The target was molybdenum cofactor guanylyltransferase from Streptosporangiales.

Target sequence: MTAYGGDVFDAVILAGGRAERLGGVDKPGLEVGGTPMVGNVAAAAREAGRVVIVGPARAIPGAVFVREDPPGAGPVPALRAGLAEVTAPWVVLLAGDLPFLAPSHLSTLLAQTGAGRGVVAVDGEGREQWLLGVWEAAGLREALAAYEGRSLRGLLAPLVGRRVPLPRQAWFDCDTRDDLEEARNERAG

Starting minibinder sequence: LSRAEKEDDYELALFFIAEFQRELEEVRERIREYGRTEETDREERSIERKLRILFEIRDYYARELQ

Predicted starting complex, target first:
Amino acid sequence: MTAYGGDVFDAVILAGGRAERLGGVDKPGLEVGGTPMVGNVAAAAREAGRVVIVGPARAIPGAVFVREDPPGAGPVPALRAGLAEVTAPWVVLLAGDLPFLAPSHLSTLLAQTGAGRGVVAVDGEGREQWLLGVWEAAGLREALAAYEGRSLRGLLAPLVGRRVPLPRQAWFDCDTRDDLEEARNERAG
Amino acid sequence: LSRAEKEDDYELALFFIAEFQRELEEVRERIREYGRTEETDREERSIERKLRILFEIRDYYARELQ
């Protein structure tokens, strides 16, 4: 189904900034089996027309690497930088540290895009996974143009048309700092 | 997933379990040496949550490979 891959969606993977600012622990860059973890996430998105990785450049064939300006400015600036490289009507937005993510998880989300301007995965407790979702590119651009907040939740929540439960393999992430940031962002939002 | 892909995911779960167990011990050592803070409490809880999920993923693939 080539019409559903390259013409339908691009992938934007947010995989940087925080690890560099923290001065040593780089979980998205941790290699498992000789491949950086962000490379495993990119492989899950292999049917995308373009895979855009927002983070430190690495040897991942076929991926386009960009950075927000200044580097480490936060997840919304990172999304702006990645979105500048998107040409497809839909964007699969992913964290860089989803080691068990599979293409079937993305297919499940993409199948639900008919309602509203976005689809967000939820975990076993029904919590939205803001770095595991599919968003209309036009909707993201409109939201970003008006958005003055700092959190992905504040930006993306108005766009959600469907919340989709996925198995734990899809949403397990390796970054304990992301859990802390998500809790902080929910309180601030 | 093929059987080989399930075996890879099982081994990956074991790798992360070992990695987070080491991180948990490091946080717990800091707590023993310097006492609890809000930051170390959050770190410990976050790592413990990750480990619980990883044990479930490991067990899922262990069953799939039987």

The structures and binding effects described here were all computed, and none was measured.

## Round 1: positions 53 and 56

We began with two edits in the binder's second helix, isoleucine 53 to methionine and glutamate 56 to aspartate. The pair scored about level with the starting design and was not kept.

Ile53 had rested against the target's Arg168, Trp171 and Phe172, and methionine retained only the aromatic partners. Aspartate, though shorter than glutamate, still formed the salt bridge to Arg168. Elsewhere, the binder's Arg49 lost its salt bridge to the target's Asp123. Both edits preserved their position's basic chemistry, which may be why so little changed.

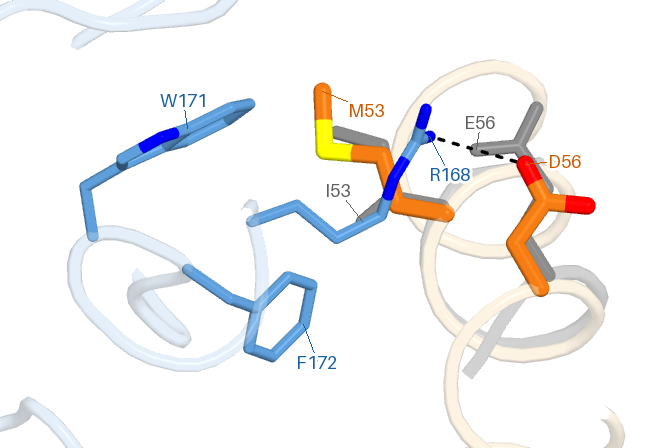
Isoleucine 53 to methionine and glutamate 56 to aspartate, with old side chains in gray, new ones in orange, and the target's Arg168, Trp171 and Phe172 in blue. The close-ups each come from a single predicted structure, whose polar contacts are dashed; some don't hold up in repeat predictions, and the text doesn't count them.

## Round 2: position 60

Further along that helix came tyrosine 60 to lysine. Predicted affinity fell, and the tyrosine stayed.

Either side chain only grazed the target's Gln169. The bridge from binder Arg49 to target Asp123 disappeared again, but that had also happened in round 1 without a net cost. The contacts left this result unexplained.

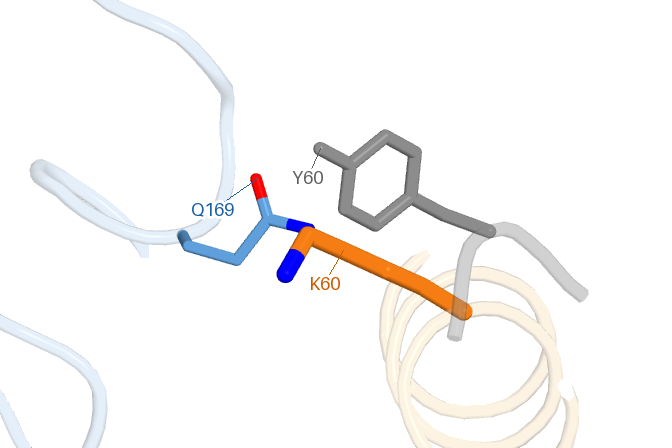
Tyrosine 60 to lysine, beside the target's Gln169.

## Round 3: position 56

We returned to the starting design for glutamate 56 to histidine. The calculation strongly disfavored it.

Glutamate had lain against the target's Arg168 and paired with its positive charge. With histidine, the binder could not be placed reliably, so there were no new contacts to inspect. Since aspartate had been accepted here, a mostly neutral ring plausibly suited the arginine less well than an acid did.

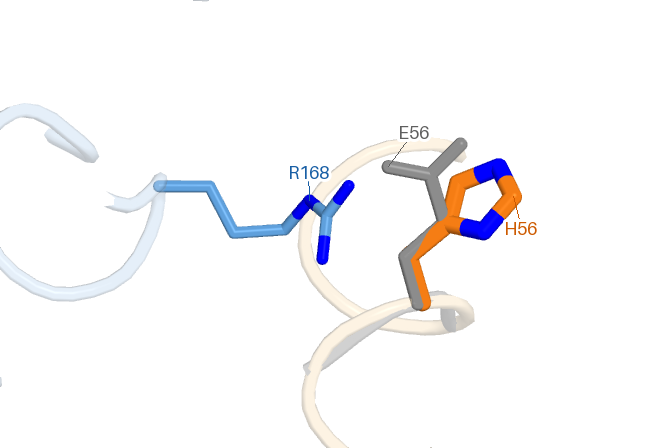
Glutamate 56 to histidine, laid onto the earlier design's pose, with the target's Arg168.

## Round 4: position 9

In the binder's first helix, the edit was aspartate 9 to arginine. It was predicted to be severely damaging and was dropped.

Aspartate had touched the target's Phe100, and the variant gave no trustworthy binding arrangement. A much longer side chain of opposite charge may have been hard to accommodate here, although the old contact alone did not explain so large an effect.

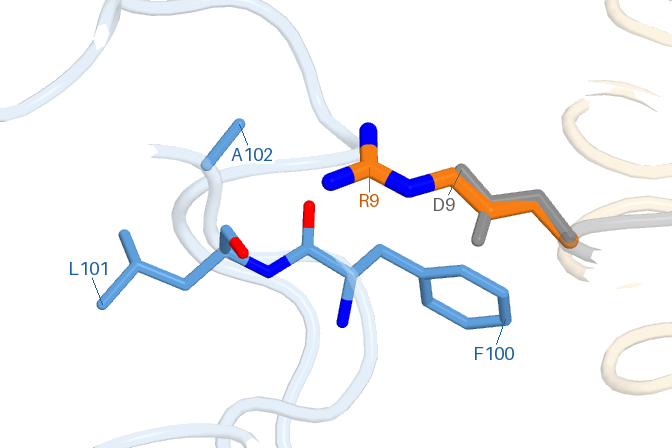
Aspartate 9 to arginine, laid onto the earlier design's pose, near the target's Phe100, Leu101 and Ala102.

## Round 5: position 50

Next was lysine 50 to leucine, in the second helix. This variant scored far below the starting design.

The lysine had leaned on the target's Phe172, hydrogen-bonded to the backbone of Asp173, and formed salt bridges with Asp173 and Asp179. Leucine offers hydrocarbon surface but neither a charge nor a side-chain hydrogen bond donor. That probably explained why the model no longer settled on a position for the binder against this acidic loop.

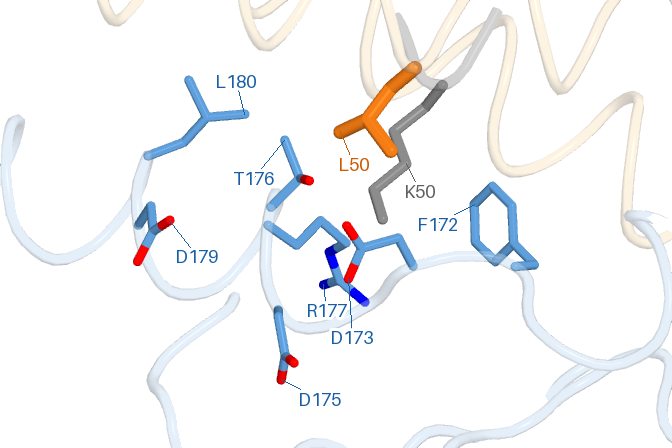
Lysine 50 to leucine, with target residues including Phe172, Asp173, Asp175 and Asp179.

## Round 6: position 53

The edit here was isoleucine 53 to asparagine. Predicted affinity rose sharply, and this became the best design so far.

Asparagine kept isoleucine's contacts with the target's Arg168, Trp171 and Phe172, and added a hydrogen bond to Arg168. Its amide oxygen can accept such a bond, which neither isoleucine nor methionine had made, so this was the likely source of the gain. The gain came even though the binder's Arg49 and Glu56 lost their salt bridges to the target's Asp123 and Arg168, respectively.

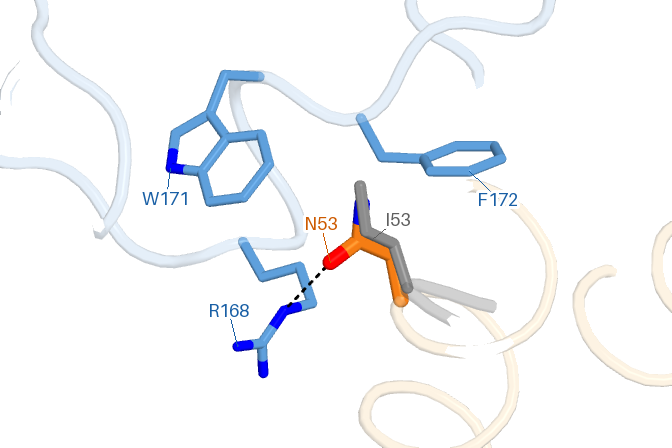
Isoleucine 53 to asparagine, with the target's Arg168, Trp171 and Phe172.

## Round 7: position 54

With Asn53 in place, we tried leucine 54 to arginine. The change was predicted to destabilize the complex greatly and was discarded.

Leucine had nestled against the target's Phe100 and Phe172, whereas the arginine variant yielded no dependable model of the complex. A compact hydrophobic side chain apparently suited these rings better than a long one whose charge needs water or a polar partner.

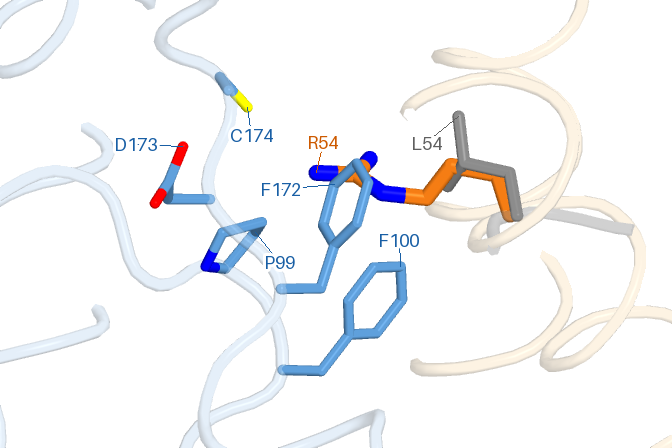
Leucine 54 to arginine, laid onto the earlier design's pose, with target residues including Phe100 and Phe172.

## Round 8: positions 12 and 50

This round combined leucine 12 to tryptophan, in the first helix, with lysine 50 to asparagine. Together they scored far below the best design so far.

Tryptophan kept leucine's contacts with the target's Val32, Pro99 and Phe100 and spread onto Leu30, Glu31 and Met37. Asn50, however, touched only Phe172. Gone were the lysine's contact with Thr176, its backbone hydrogen bonds to Asp173 and Asp175, and its salt bridge to Asp173. Round 5 made the missing lysine a natural suspect, but tryptophan was never tested alone.

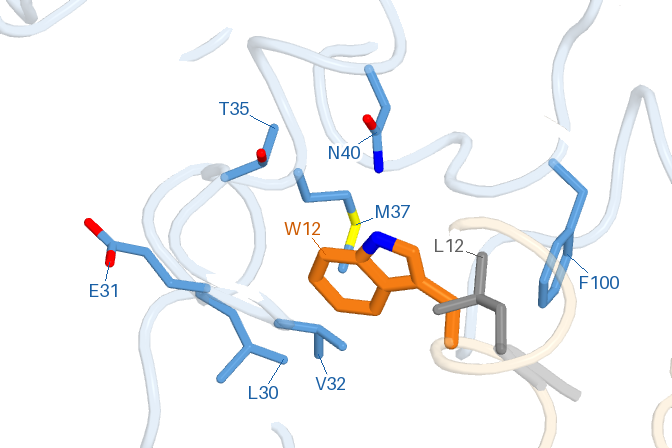
Leucine 12 to tryptophan, with target residues including Leu30, Val32, Met37 and Phe100.

## Round 9: positions 9 and 12

Two first-helix edits came together, aspartate 9 to asparagine and leucine 12 to arginine. The calculation favored the pair, and both were carried forward alongside Asn53.

Asn9 touched the target's Phe100, just as aspartate had. Arg12 preserved leucine's contacts with Val32, Pro99 and Phe100 while adding hydrogen bonds to Asn40 and the backbone of Pro99. Arginine can lay its hydrocarbon stem along a nonpolar surface and reach polar groups with its tip. That offered a plausible explanation, though the two edits could not be credited separately.

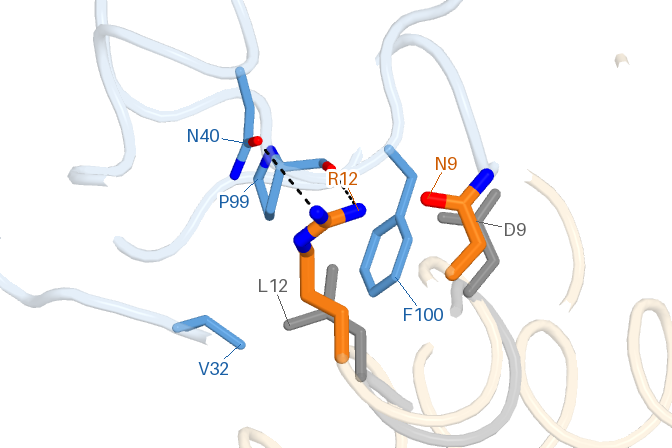
Aspartate 9 to asparagine and leucine 12 to arginine, with the target's Val32, Asn40, Pro99 and Phe100.

## Round 10: positions 12 and 19

We then paired arginine 12 to serine with glutamate 19 to glutamine. Predicted affinity fell steeply, and neither edit was retained.

The binder's placement became uncertain. Serine was probably too short to cover the target's Val32, Pro99 and Phe100 or to reach Asn40. Neutral glutamine, meanwhile, could not reproduce Glu19's salt bridge with the target's Lys27. Either loss might have mattered.

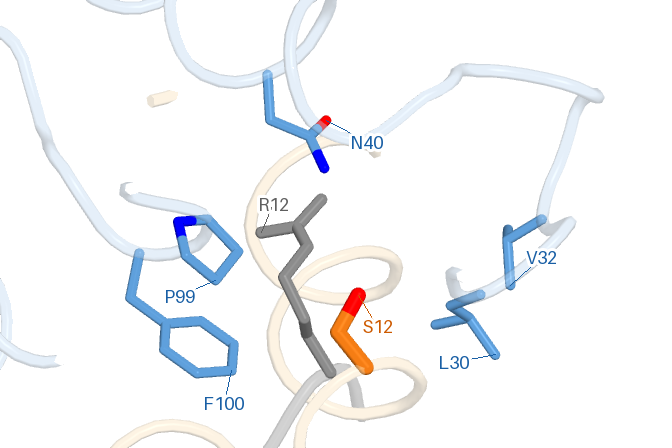
Arginine 12 to serine, with target residues including Val32, Asn40, Pro99 and Phe100.

## Round 11: position 16

Also in the first helix was phenylalanine 16 to leucine. It was predicted to be advantageous and joined Asn9, Arg12 and Asn53 in the best design so far.

Phenylalanine had contacted the target's Val32, Met37, Pro99 and Cys174. Leucine kept Pro99 and Cys174, gave up the others and picked up Phe100. A salt bridge between binder Glu5 and target Arg46 also vanished. The improvement despite these losses suggested that the smaller hydrophobic side chain fitted this surface more comfortably.

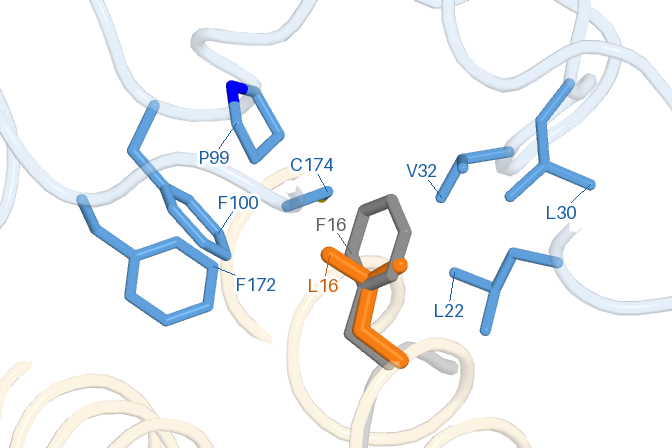
Phenylalanine 16 to leucine, with target residues including Val32, Pro99, Phe100 and Cys174.

## Round 12: position 54

Back in the second helix, we tried leucine 54 to phenylalanine. The calculation disfavored it by a wide margin, so leucine remained.

The ring kept the target's Phe100 and Phe172 as neighbors and also reached Cys174. The binder's Glu56 regained its salt bridge with target Arg168 but stopped lying against it. These contacts did not account for the penalty. Taken with round 7, the result hinted at limited room for anything larger than leucine.

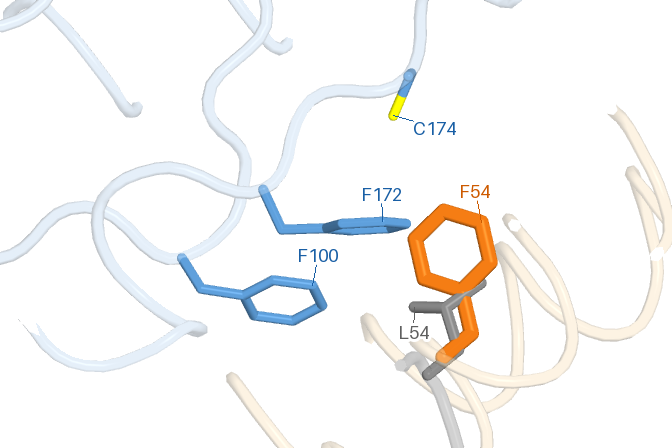
Leucine 54 to phenylalanine, with the target's Phe100, Phe172 and Cys174.

## Round 13: position 20

The next edit was phenylalanine 20 to serine, in the first helix. It was predicted to destabilize the complex and was set aside.

Phenylalanine had covered the target's Leu22, Cys174 and Thr176, while serine made no lasting contact. The binder's Lys50 also changed partners, losing its salt bridge and backbone hydrogen bond to Asp173, and instead touching Cys174 and bonding to its backbone. The ring thus seemed to supply hydrophobic coverage and perhaps to help position the lysine.

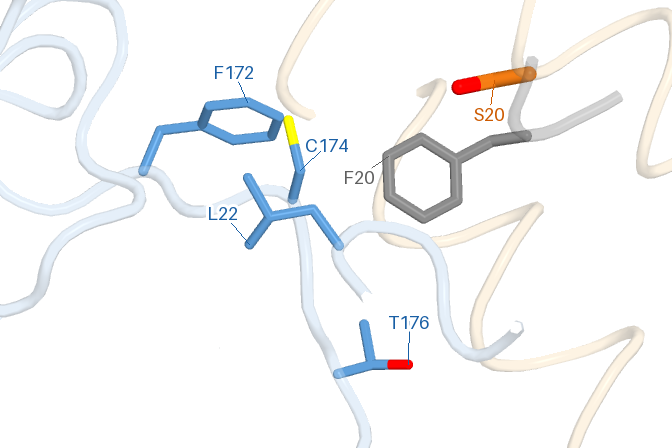
Phenylalanine 20 to serine, with the target's Leu22, Phe172, Cys174 and Thr176.

## Round 14: positions 23 and 54

Here glutamate 23 to serine, in the first helix, accompanied leucine 54 to phenylalanine. The combination scored far below the best design so far.

Glu23 had only brushed the target's Leu22 and Thr176, and serine held no consistent contact. Phe54 again added Cys174 to leucine's partners, and the binder shifted on the target. Its Lys50 met Cys174, its Glu56 bridged to Arg168, and its Ile57 left that arginine. Phe54 alone had already carried a large penalty, so serine's own effect remained unclear.

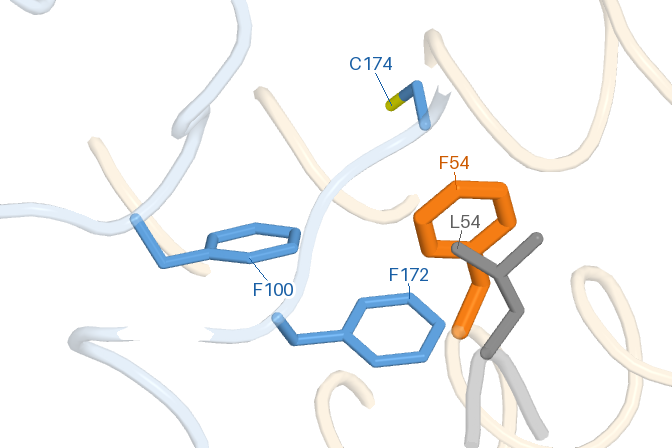
Leucine 54 to phenylalanine in the double variant, with the target's Phe100, Phe172 and Cys174.

## Round 15: position 53

We next made the edit asparagine 53 to isoleucine, restoring the starting residue. It was predicted to be highly damaging, and asparagine stayed.

Asn53 had touched the target's Arg168, Trp171 and Phe172 and hydrogen-bonded to the arginine. Isoleucine cannot make that bond, and no convincing placement emerged. This echoed round 6 and showed that the predicted preference for asparagine persisted after the first-helix edits.

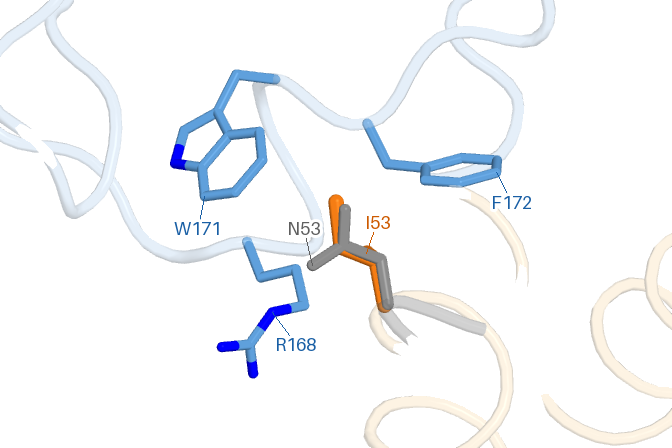
Asparagine 53 to isoleucine, laid onto the earlier design's pose, with the target's Arg168, Trp171 and Phe172.

## Round 16: positions 12 and 13

This round joined arginine 12 to asparagine with alanine 13 to glutamine. Predicted affinity fell a long way, and both were dropped.

The model could not locate the binder with confidence. Asparagine probably lacked arginine's reach across the target's Val32, Pro99 and Phe100 to Asn40. Glutamine may also have crowded Phe100, which the small alanine had touched. The pairing prevented us from dividing the blame.

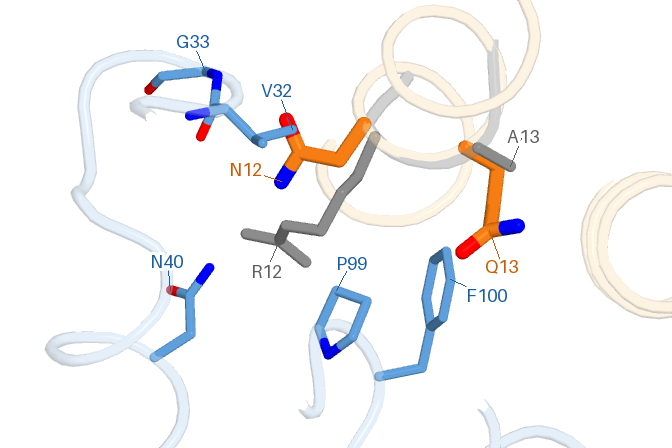
Arginine 12 to asparagine and alanine 13 to glutamine, laid onto the earlier design's pose, with target residues including Val32, Asn40, Pro99 and Phe100.

## Round 17: position 46

In the second helix, we tried serine 46 to asparagine. It was predicted to be tolerated, scoring about the same, and the best design so far stood.

Both side chains hydrogen-bonded to the backbone of the target's Thr176, although only serine also sat snugly against that residue. Either small polar group apparently met this position's needs.

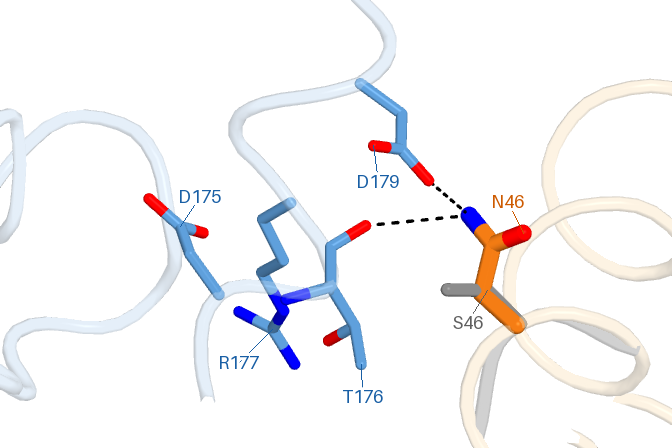
Serine 46 to asparagine, with the target's Asp175, Thr176, Arg177 and Asp179.

## The resulting design

The overall best design came from round 11. It carried aspartate 9 to asparagine, leucine 12 to arginine, phenylalanine 16 to leucine and isoleucine 53 to asparagine. It scored far above the start, with a confidently predicted interface.

Final sequence: LSRAEKEDNYERALFLIAEFQRELEEVRERIREYGRTEETDREERSIERKLRNLFEIRDYYARELQ

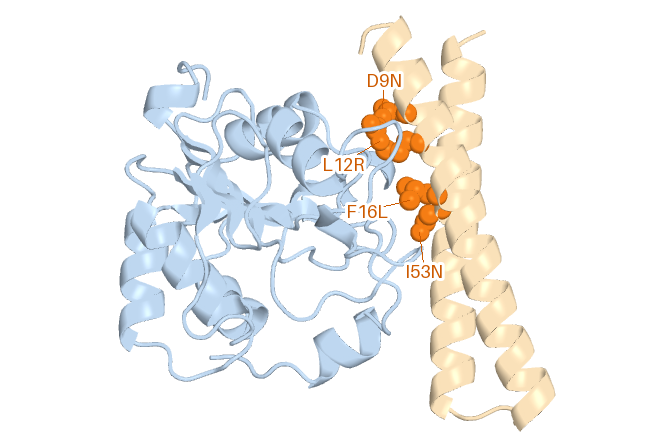
The whole final complex, with the target in pale blue, the binder in pale orange and the side chains that differ from the start as orange spheres.

## What this target wanted from a binder

The predictions favored a closely fitted hydrophobic center on the target's Pro99, Phe100, Phe172 and Cys174. That meant leucine at binder positions 16 and 54 and a substantial nonpolar side chain, here phenylalanine, at 20. The binder's Ala13, Phe15 and Ile57 extended this surface but were not tested individually.

Around that center, the calculation preferred specific polar partners. Position 50 called for lysine against the target's Asp173 and nearby backbone, and position 53 for asparagine bonding to Arg168. Arginine at 12, reaching the target's Asn40, was favored together with asparagine at 9. Position 56 accepted either acid, and 46 accepted serine or asparagine.

The predictions argued against arginine at 9, arginine or phenylalanine at 54, histidine at 56, lysine at 60, serine at 20 and an uncharged residue at 50. Short side chains at 12 also fared poorly, though only in paired edits. Touching more of the target did not by itself raise predicted affinity, and the gains came with side chains whose size and hydrogen bonding appeared to match their surroundings.